# Fitting a minibinder to a DUF86 domain-containing protein

An arginine projects from a helix of the DUF86 domain-containing protein of Sphingomonas oligophenolica, offering a long hydrocarbon stem and a positively charged tip. Beside it lie a hydrophobic patch and an acidic loop, and together they form the site for a 73-residue minibinder. All structures and outcomes here are computed, and no affinity has been measured.

Target sequence: MSSRRVADRLTDVIDNIDAIARYIGTSTFEDYAADRLRKDATERCLERIIEAVVKIGNEQMSVVDPAFPVERARGLGNMLRHAYEEIDEGLIYNVVVDELPRLRAACAAALAS

Starting binder: MSIKELVKIFLKLAFSGEDLDVEQVAEYDVDDEEAVKAAEELSKVLKKEGKYDVFFEPSDEDTLELIIEPKKK

Structure prediction before any mutation:
């Protein structure tokens, strides 16, 4: 994948993380869990983040964020497409709050370099 | 635990890079196509990492167990 295509995918990751941040806003978990529209939008953005990271691939992601487990994310994406199960909203909320900011910072740093 | 519980654990781990420290066992029906697909995908991902021993064992006549055992350091 060319460096320009990698930059486009990193931008996709950042844009979807920022969208999730807007959807969550200042909501408590209880407010989030009760709002089907917000949950659906957040989950779709998370799927797009996974798709972008998978397209960047292991080699380039090891430079961008060596701590990010690309193959686990690929497997999760596959399970979401093949397993007809709603993802636990508490776990989604925790990923959004606890893990996505680190990924965003890594992607932003990679774009600036 | 059920296969759904195991998938929840991997959602948490998919973004953190953390490893499982304790054996995990998930039981599912062989006729549950979604559980079968999820178990196969989890097995494939974890075997590739090289940090886990992954086994499928019969539990009852119509059920399997997916067993994930973390390798020692």

The arginine is the target's R72, and it forms salt bridges with binder D19 and E49. The binder's first helix lays L11 and F15 on the hydrophobic patch, while its second crosses target G75, N78 and M79. Swaps are always made in the binder, and each mutant is compared with the parent sequence, the best design up to that point.

## D19E/V45I/E49W

D19E/V45I/E49W lowers predicted affinity relative to the parent sequence, which is kept. All three positions originally touch target R72, V45 through packing and the two acids through salt bridges. The swaps lengthen one acid, enlarge the valine and replace the other acid with a bulky ring. The mutant cannot be docked with confidence, plausibly because the arginine's surroundings are disrupted.

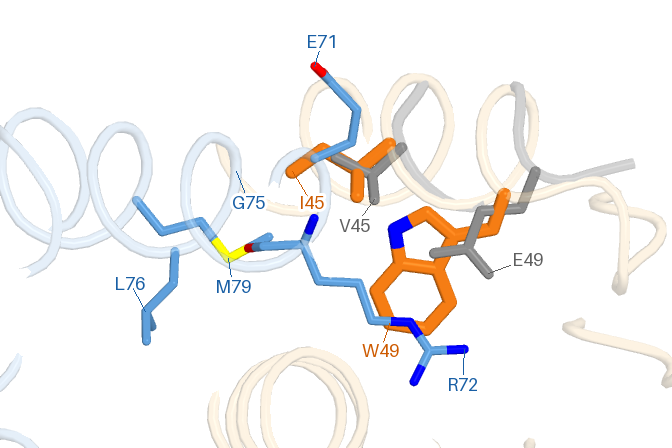
V45I and E49W are laid onto the earlier design's pose near target E71, R72, G75, L76 and M79, with old side chains gray, new ones orange and target residues blue. Throughout, dashed lines are the polar contacts of just the one model drawn; the discussion ignores those that don't recur across predictions.

## S16P/E49N

The S16P/E49N variant is predicted to bind less avidly than the parent sequence and is set aside. Binder S16 only grazes target A67, E99 and R102, but proline could distort the first helix. Asparagine at 49 lacks the charge that pairs with target R72. Either could explain why no reliable complex emerges.

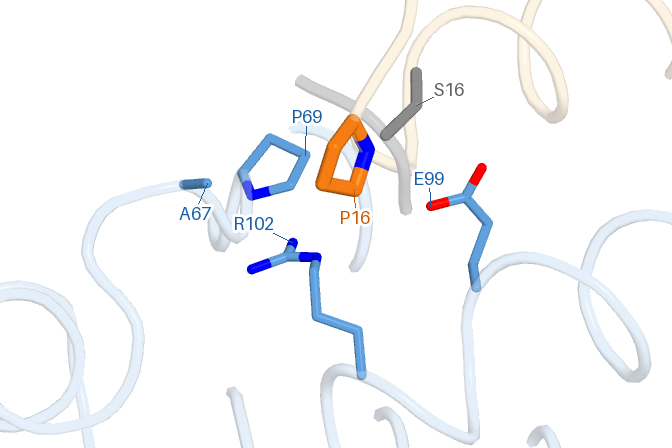
S16P is shown with target A67, P69, E99 and R102.

## E49Y

For this binder, E49Y is predicted to hinder binding, so the parent sequence stands. With no companion swap, the cause is clearer: replacing the glutamate that lies against target R72 and pairs with its charge is enough to leave the binding mode uncertain. Tyrosine can stack against arginine, but here it appears a poor substitute for a carboxylate.

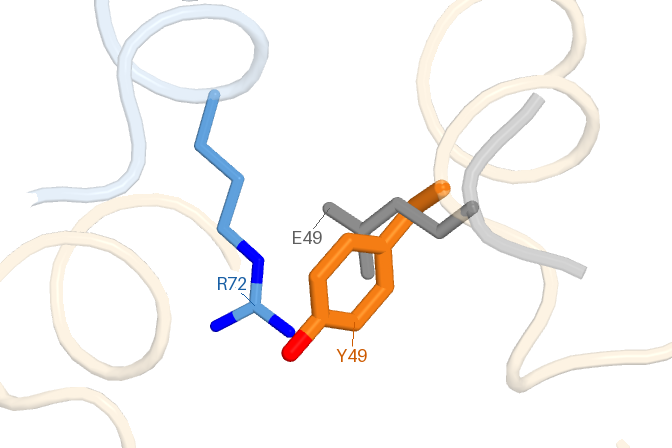
E49Y is laid onto the earlier design's pose beside target R72.

## K4R/E49Y

Per the model, K4R/E49Y probably impairs recognition of the target, and neither swap is kept. Binder K4 has no persistent target contact, although it lies near the acidic loop. Arginine there does not rescue the loss of E49, and the placement remains unresolved. Since E49Y is unfavorable alone, little is learned about position 4.

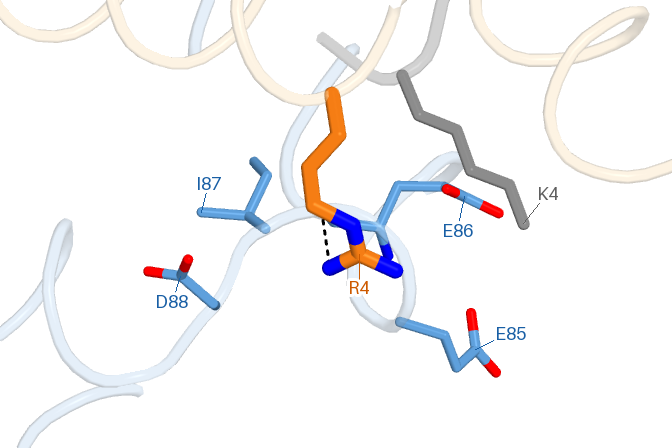
K4R is shown near target E85, E86, I87 and D88.

## K4L/F15R/E18S

K4L/F15R/E18S amounts to a predicted setback and is discarded, with no dependable pose to inspect. In the parent sequence, F15 nestles among target L46, F68, V95, E99 and L100, whereas K4 makes no lasting contact and E18 forms a backbone hydrogen bond to target R72. Putting a charge into the largely hydrophobic F15 pocket is the likeliest cost, though the swaps are not separated.

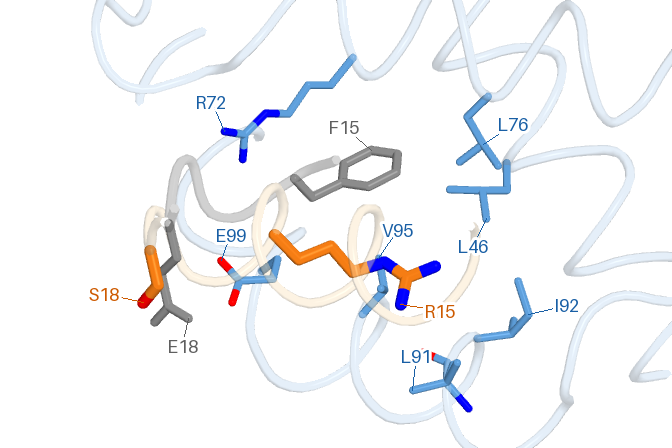
F15R and E18S are laid onto the earlier design's pose with target L46, R72, L76, L91, I92, V95 and E99.

## A14L

With A14L, predicted affinity falls below that of the parent sequence, and alanine is retained. Its methyl group rests against target R72 from the first helix. Leucine is also nonpolar but reaches much farther, and the model no longer settles on a complex, which suggests that the space is too shallow for it.

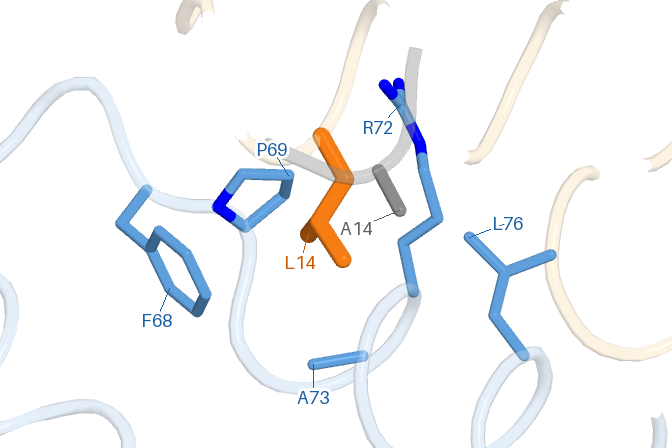
A14L is shown with target F68, P69, R72, A73 and L76.

## L11R/A38V

The L11R/A38V variant is predicted to bind less tightly than the parent sequence and is dropped. Binder L11 sits against target L76, L91 and I92, while A38, on the second helix, just brushes target M79. No trustworthy arrangement is found for the mutant. Burying arginine among aliphatic side chains probably costs more than the modest enlargement at 38.

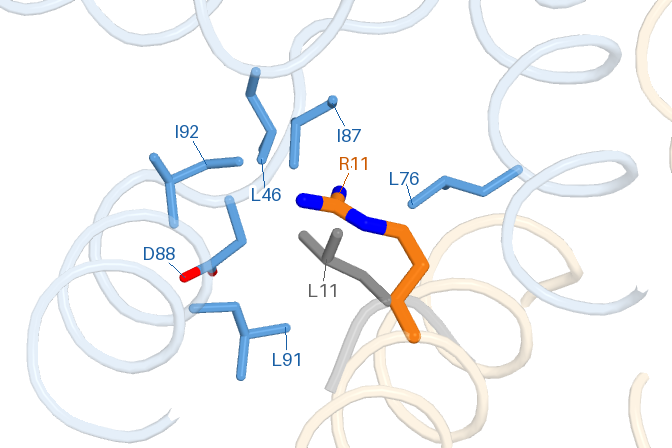
L11R is laid onto the earlier design's pose among target L46, L76, I87, D88, L91 and I92.

## A14V

A14V helps binding in the prediction, and this mutant becomes the parent sequence. Valine keeps alanine's contact with target R72 and also reaches A73 and L76, while binder F10 gains contact with target M79. Taken with the leucine result, this suggests a shallow hollow that a short, branched side chain fills without pushing the helices apart.

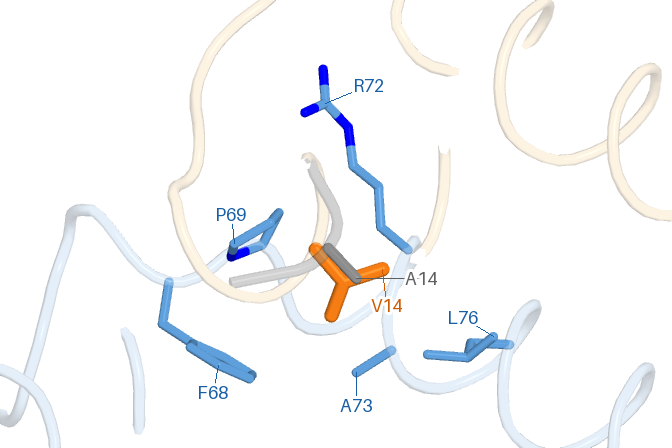
A14V is shown with target F68, P69, R72, A73 and L76.

## F10M

F10M probably enhances recognition of the target, according to the model, and is carried forward. Methionine preserves the phenylalanine's contacts with target R72, L76 and M79 and adds G75. A flexible chain may follow the helix surface near this glycine better than a rigid ring does.

The first helix appears to resettle as well. Binder I3, L13 and V14 now meet target A83, R72 and F68, respectively. Binder K4 and A38 lose touch with target Y84, and the backbone hydrogen bond between binder F15 and target R102 disappears.

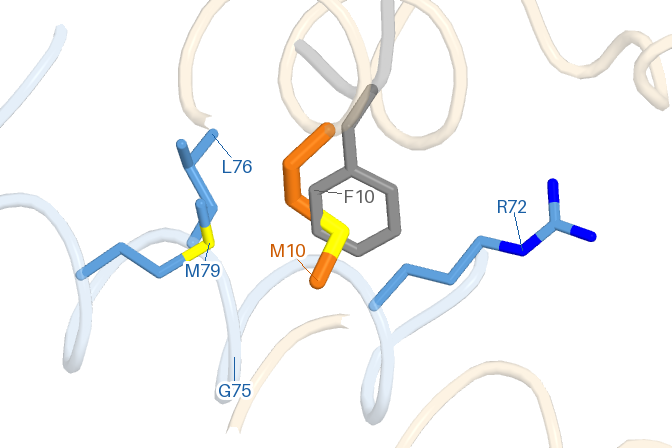
F10M is shown with target R72, G75, L76 and M79.

## V7I/K44R

V7I/K44R is a computed improvement, and both swaps enter the parent sequence. V7 only skims target L76, M79, L80 and A83, whereas the longer isoleucine rests against target L80 and I87. Binder I3 and K4 gain contact with target E85 and D88, respectively, and binder M10 slips off R72. Position 44 makes no sustained contact as lysine or arginine, so better filling at 7 is the likelier explanation, though it is not tested alone.

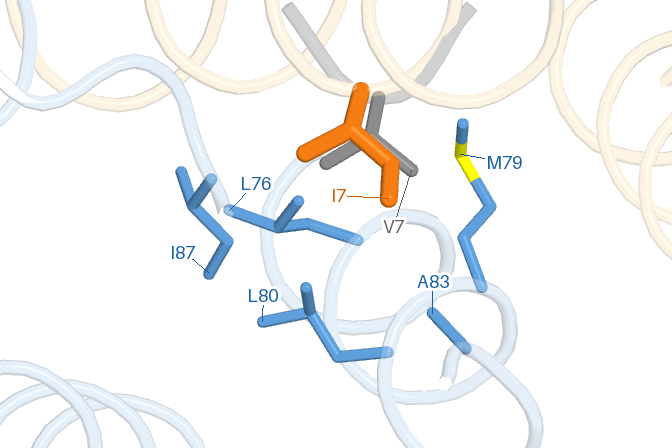
V7I is shown with target L76, M79, L80, A83 and I87.

## M10F/V14S/V45I

Under M10F/V14S/V45I, predicted affinity drops far below that of the parent sequence, which stays unchanged. M10F undoes a favorable swap over target G75, L76 and M79. V14S puts a small polar group where valine meets target F68, R72, A73 and L76, and V45I adds bulk against R72. The mutant has no convincing docked structure, so these plausible costs cannot be apportioned.

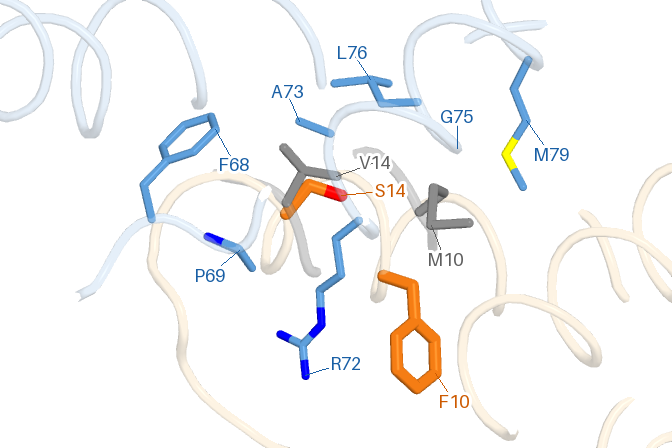
V14S and M10F are shown with target F68, P69, R72, A73, G75, L76 and M79.

## K73Q

The K73Q variant is predicted to bind about as well as the parent sequence and is not adopted. Neither lysine nor glutamine at the binder's C-terminus engages the target consistently. Binder M10 regains contact with target R72, without an appreciable effect on the outcome.

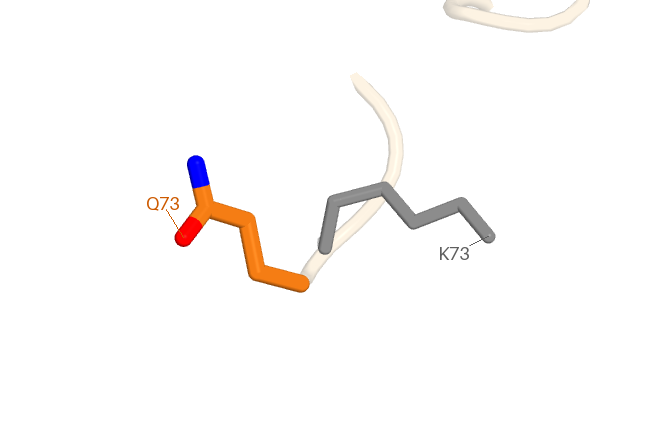
K73Q is shown, with no target residue close enough to be drawn.

## K4N/K12M

For this binder, K4N/K12M is predicted to aid binding, and it supplies the new parent sequence. K4 simply leans on target D88, but asparagine hydrogen-bonds to the backbone of target E86 and D88 and lies against I87 and D88. A short amide is well suited to exposed peptide groups in a loop.

Position 12 gives up its contact with target L91 on becoming methionine. Elsewhere, binder L11 reaches target V95, and binder D32 comes close to the like charge of target E85.

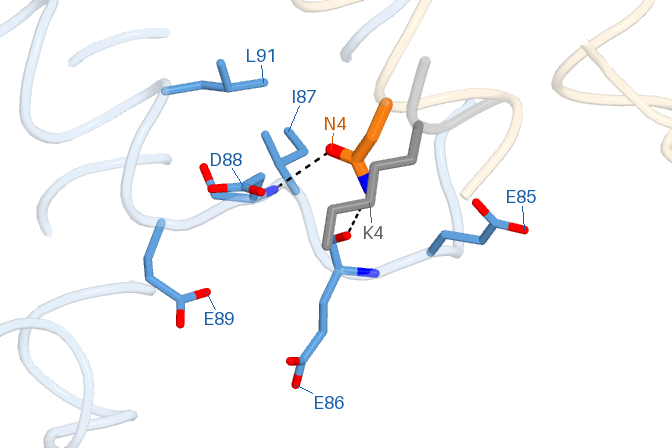
K4N is shown with target E85, E86, I87, D88, E89 and L91.

## E18Q/E41G

Per the model, E18Q/E41G probably impairs recognition severely, and it is rejected. Binder E41 lies across target G75, N78 and M79 and hydrogen-bonds to N78. Glycine removes that side chain and may also loosen the second helix. E18Q is a milder change at a loop position that holds target R72 by a backbone hydrogen bond. The failure to find a credible pose therefore points more toward E41G, without proving it.

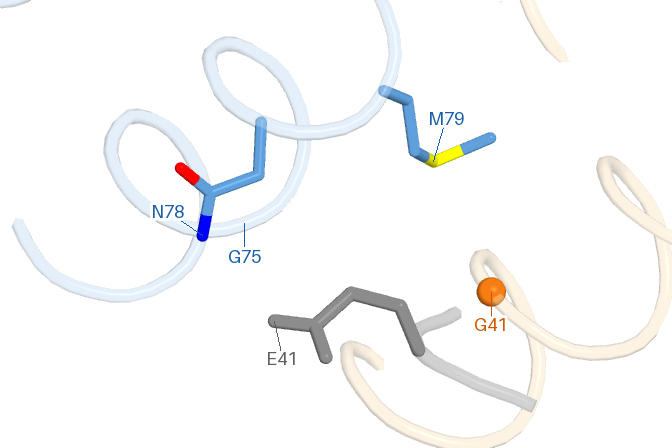
E41G is shown with target G75, N78 and M79.

## N4K

N4K comes out as a predicted setback, so asparagine stays. The restored lysine touches target D88 but loses the hydrogen bonds to the loop backbone. Binder K8 and M12 gain contact with target D88 and L91, respectively, and the like-charge approach of binder D32 to target E85 disappears, yet none of this compensates. Because M12 remains, this reversal isolates the value of N4. Even beside an acidic loop, backbone hydrogen bonding seems to count for more than a positive charge.

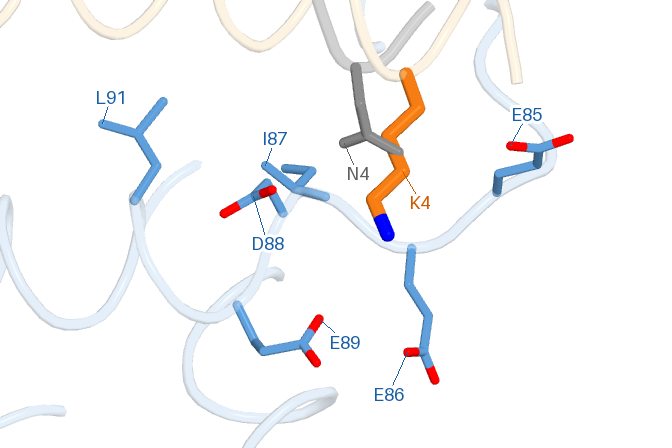
N4K is shown with target E85, E86, I87, D88, E89 and L91.

## M1S/A38I/P58K

M1S/A38I/P58K raises predicted affinity above that of the parent sequence, and all three swaps are carried forward. Serine hydrogen-bonds to target E85, which the N-terminal methionine only grazes. Isoleucine at 38 extends alanine's contact with target M79 to H82 and A83. Position 58, in a strand, has no regular target contact before or after.

Binder N4 also gains a hydrogen bond to target E85, and binder K37 meets target H82. Binder I7 trades target I87 for M79, and D32 no longer crowds E85. Both the new polar bonds and the fuller packing may contribute.

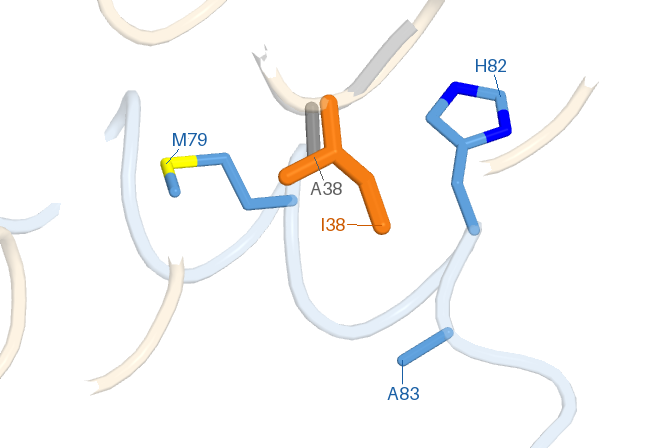
A38I is shown with target M79, H82 and A83.

## E18A

The E18A variant is expected to bind about as avidly as the parent sequence, which is retained. Alanine keeps the backbone hydrogen bond to target R72, so the glutamate side chain appears dispensable. Binder N4 loses its bond to target E85 and binder L11 its contact with target L91, with little net effect. This tolerance supports the suspicion that F15R and E41G, more than their companion swaps at 18, account for those earlier losses.

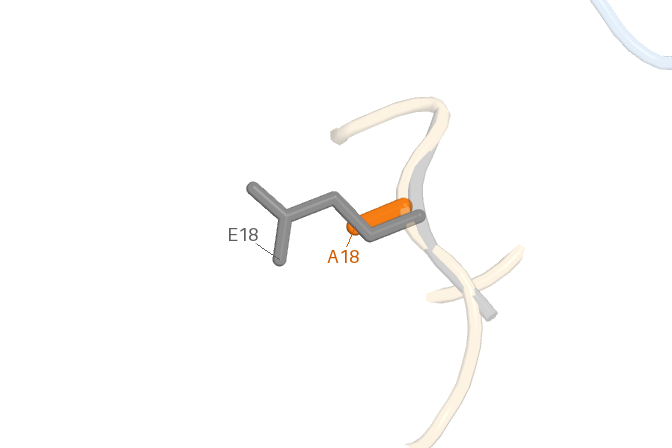
E18A is shown, with no target residue close enough to be drawn.

## The resulting design

The best design carries M1S/K4N/V7I/F10M/K12M/A14V/A38I/K44R/P58K. It is predicted to bind far better than the starting binder, and its interface is modelled with confidence.

Final binder: SSINELIKIMLMLVFSGEDLDVEQVAEYDVDDEEAVKIAEELSRVLKKEGKYDVFFEKSDEDTLELIIEPKKK

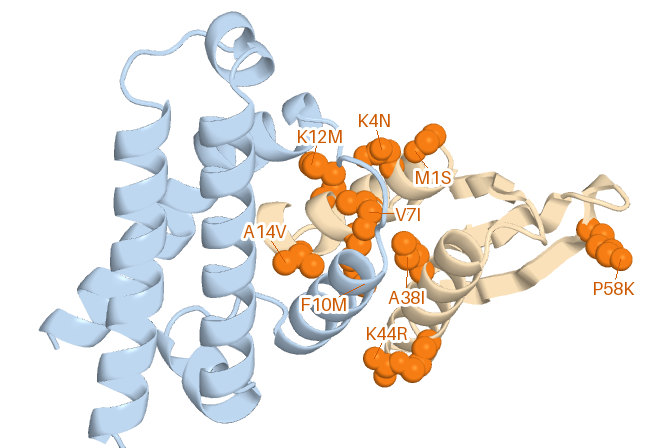
The whole final complex is shown with the target pale blue, the binder pale orange and side chains that differ from the start as orange spheres.

## What the target wants from a binder

The predictions favor acidic partners for target R72, supplied by binder D19 and E49. The evidence is strongest at 49, where every replacement appears in a poorer mutant and tyrosine is unfavorable alone. At 18, the backbone appears to matter more than the side chain.

Along the first helix, they favor nonpolar side chains of matched size: isoleucine at 7 against target M79 and L80, methionine at 10 over target G75, and valine at 14 between target F68, R72, A73 and L76. Binder L11 and F15 cover the hydrophobic patch around target L91, V95 and L46. On the second helix, the best design keeps E41 bonded to target N78 and places I38 against target M79, H82 and A83. At the target's acidic loop, short polar groups are preferred, most clearly asparagine at 4 and possibly serine at 1.

The predictions argue against leucine at 14, phenylalanine at 10 and lysine at 4. Arginine at 11 or 15, serine at 14, proline at 16, glycine at 41 and isoleucine at 45 also warrant caution, although each is tested only alongside other swaps.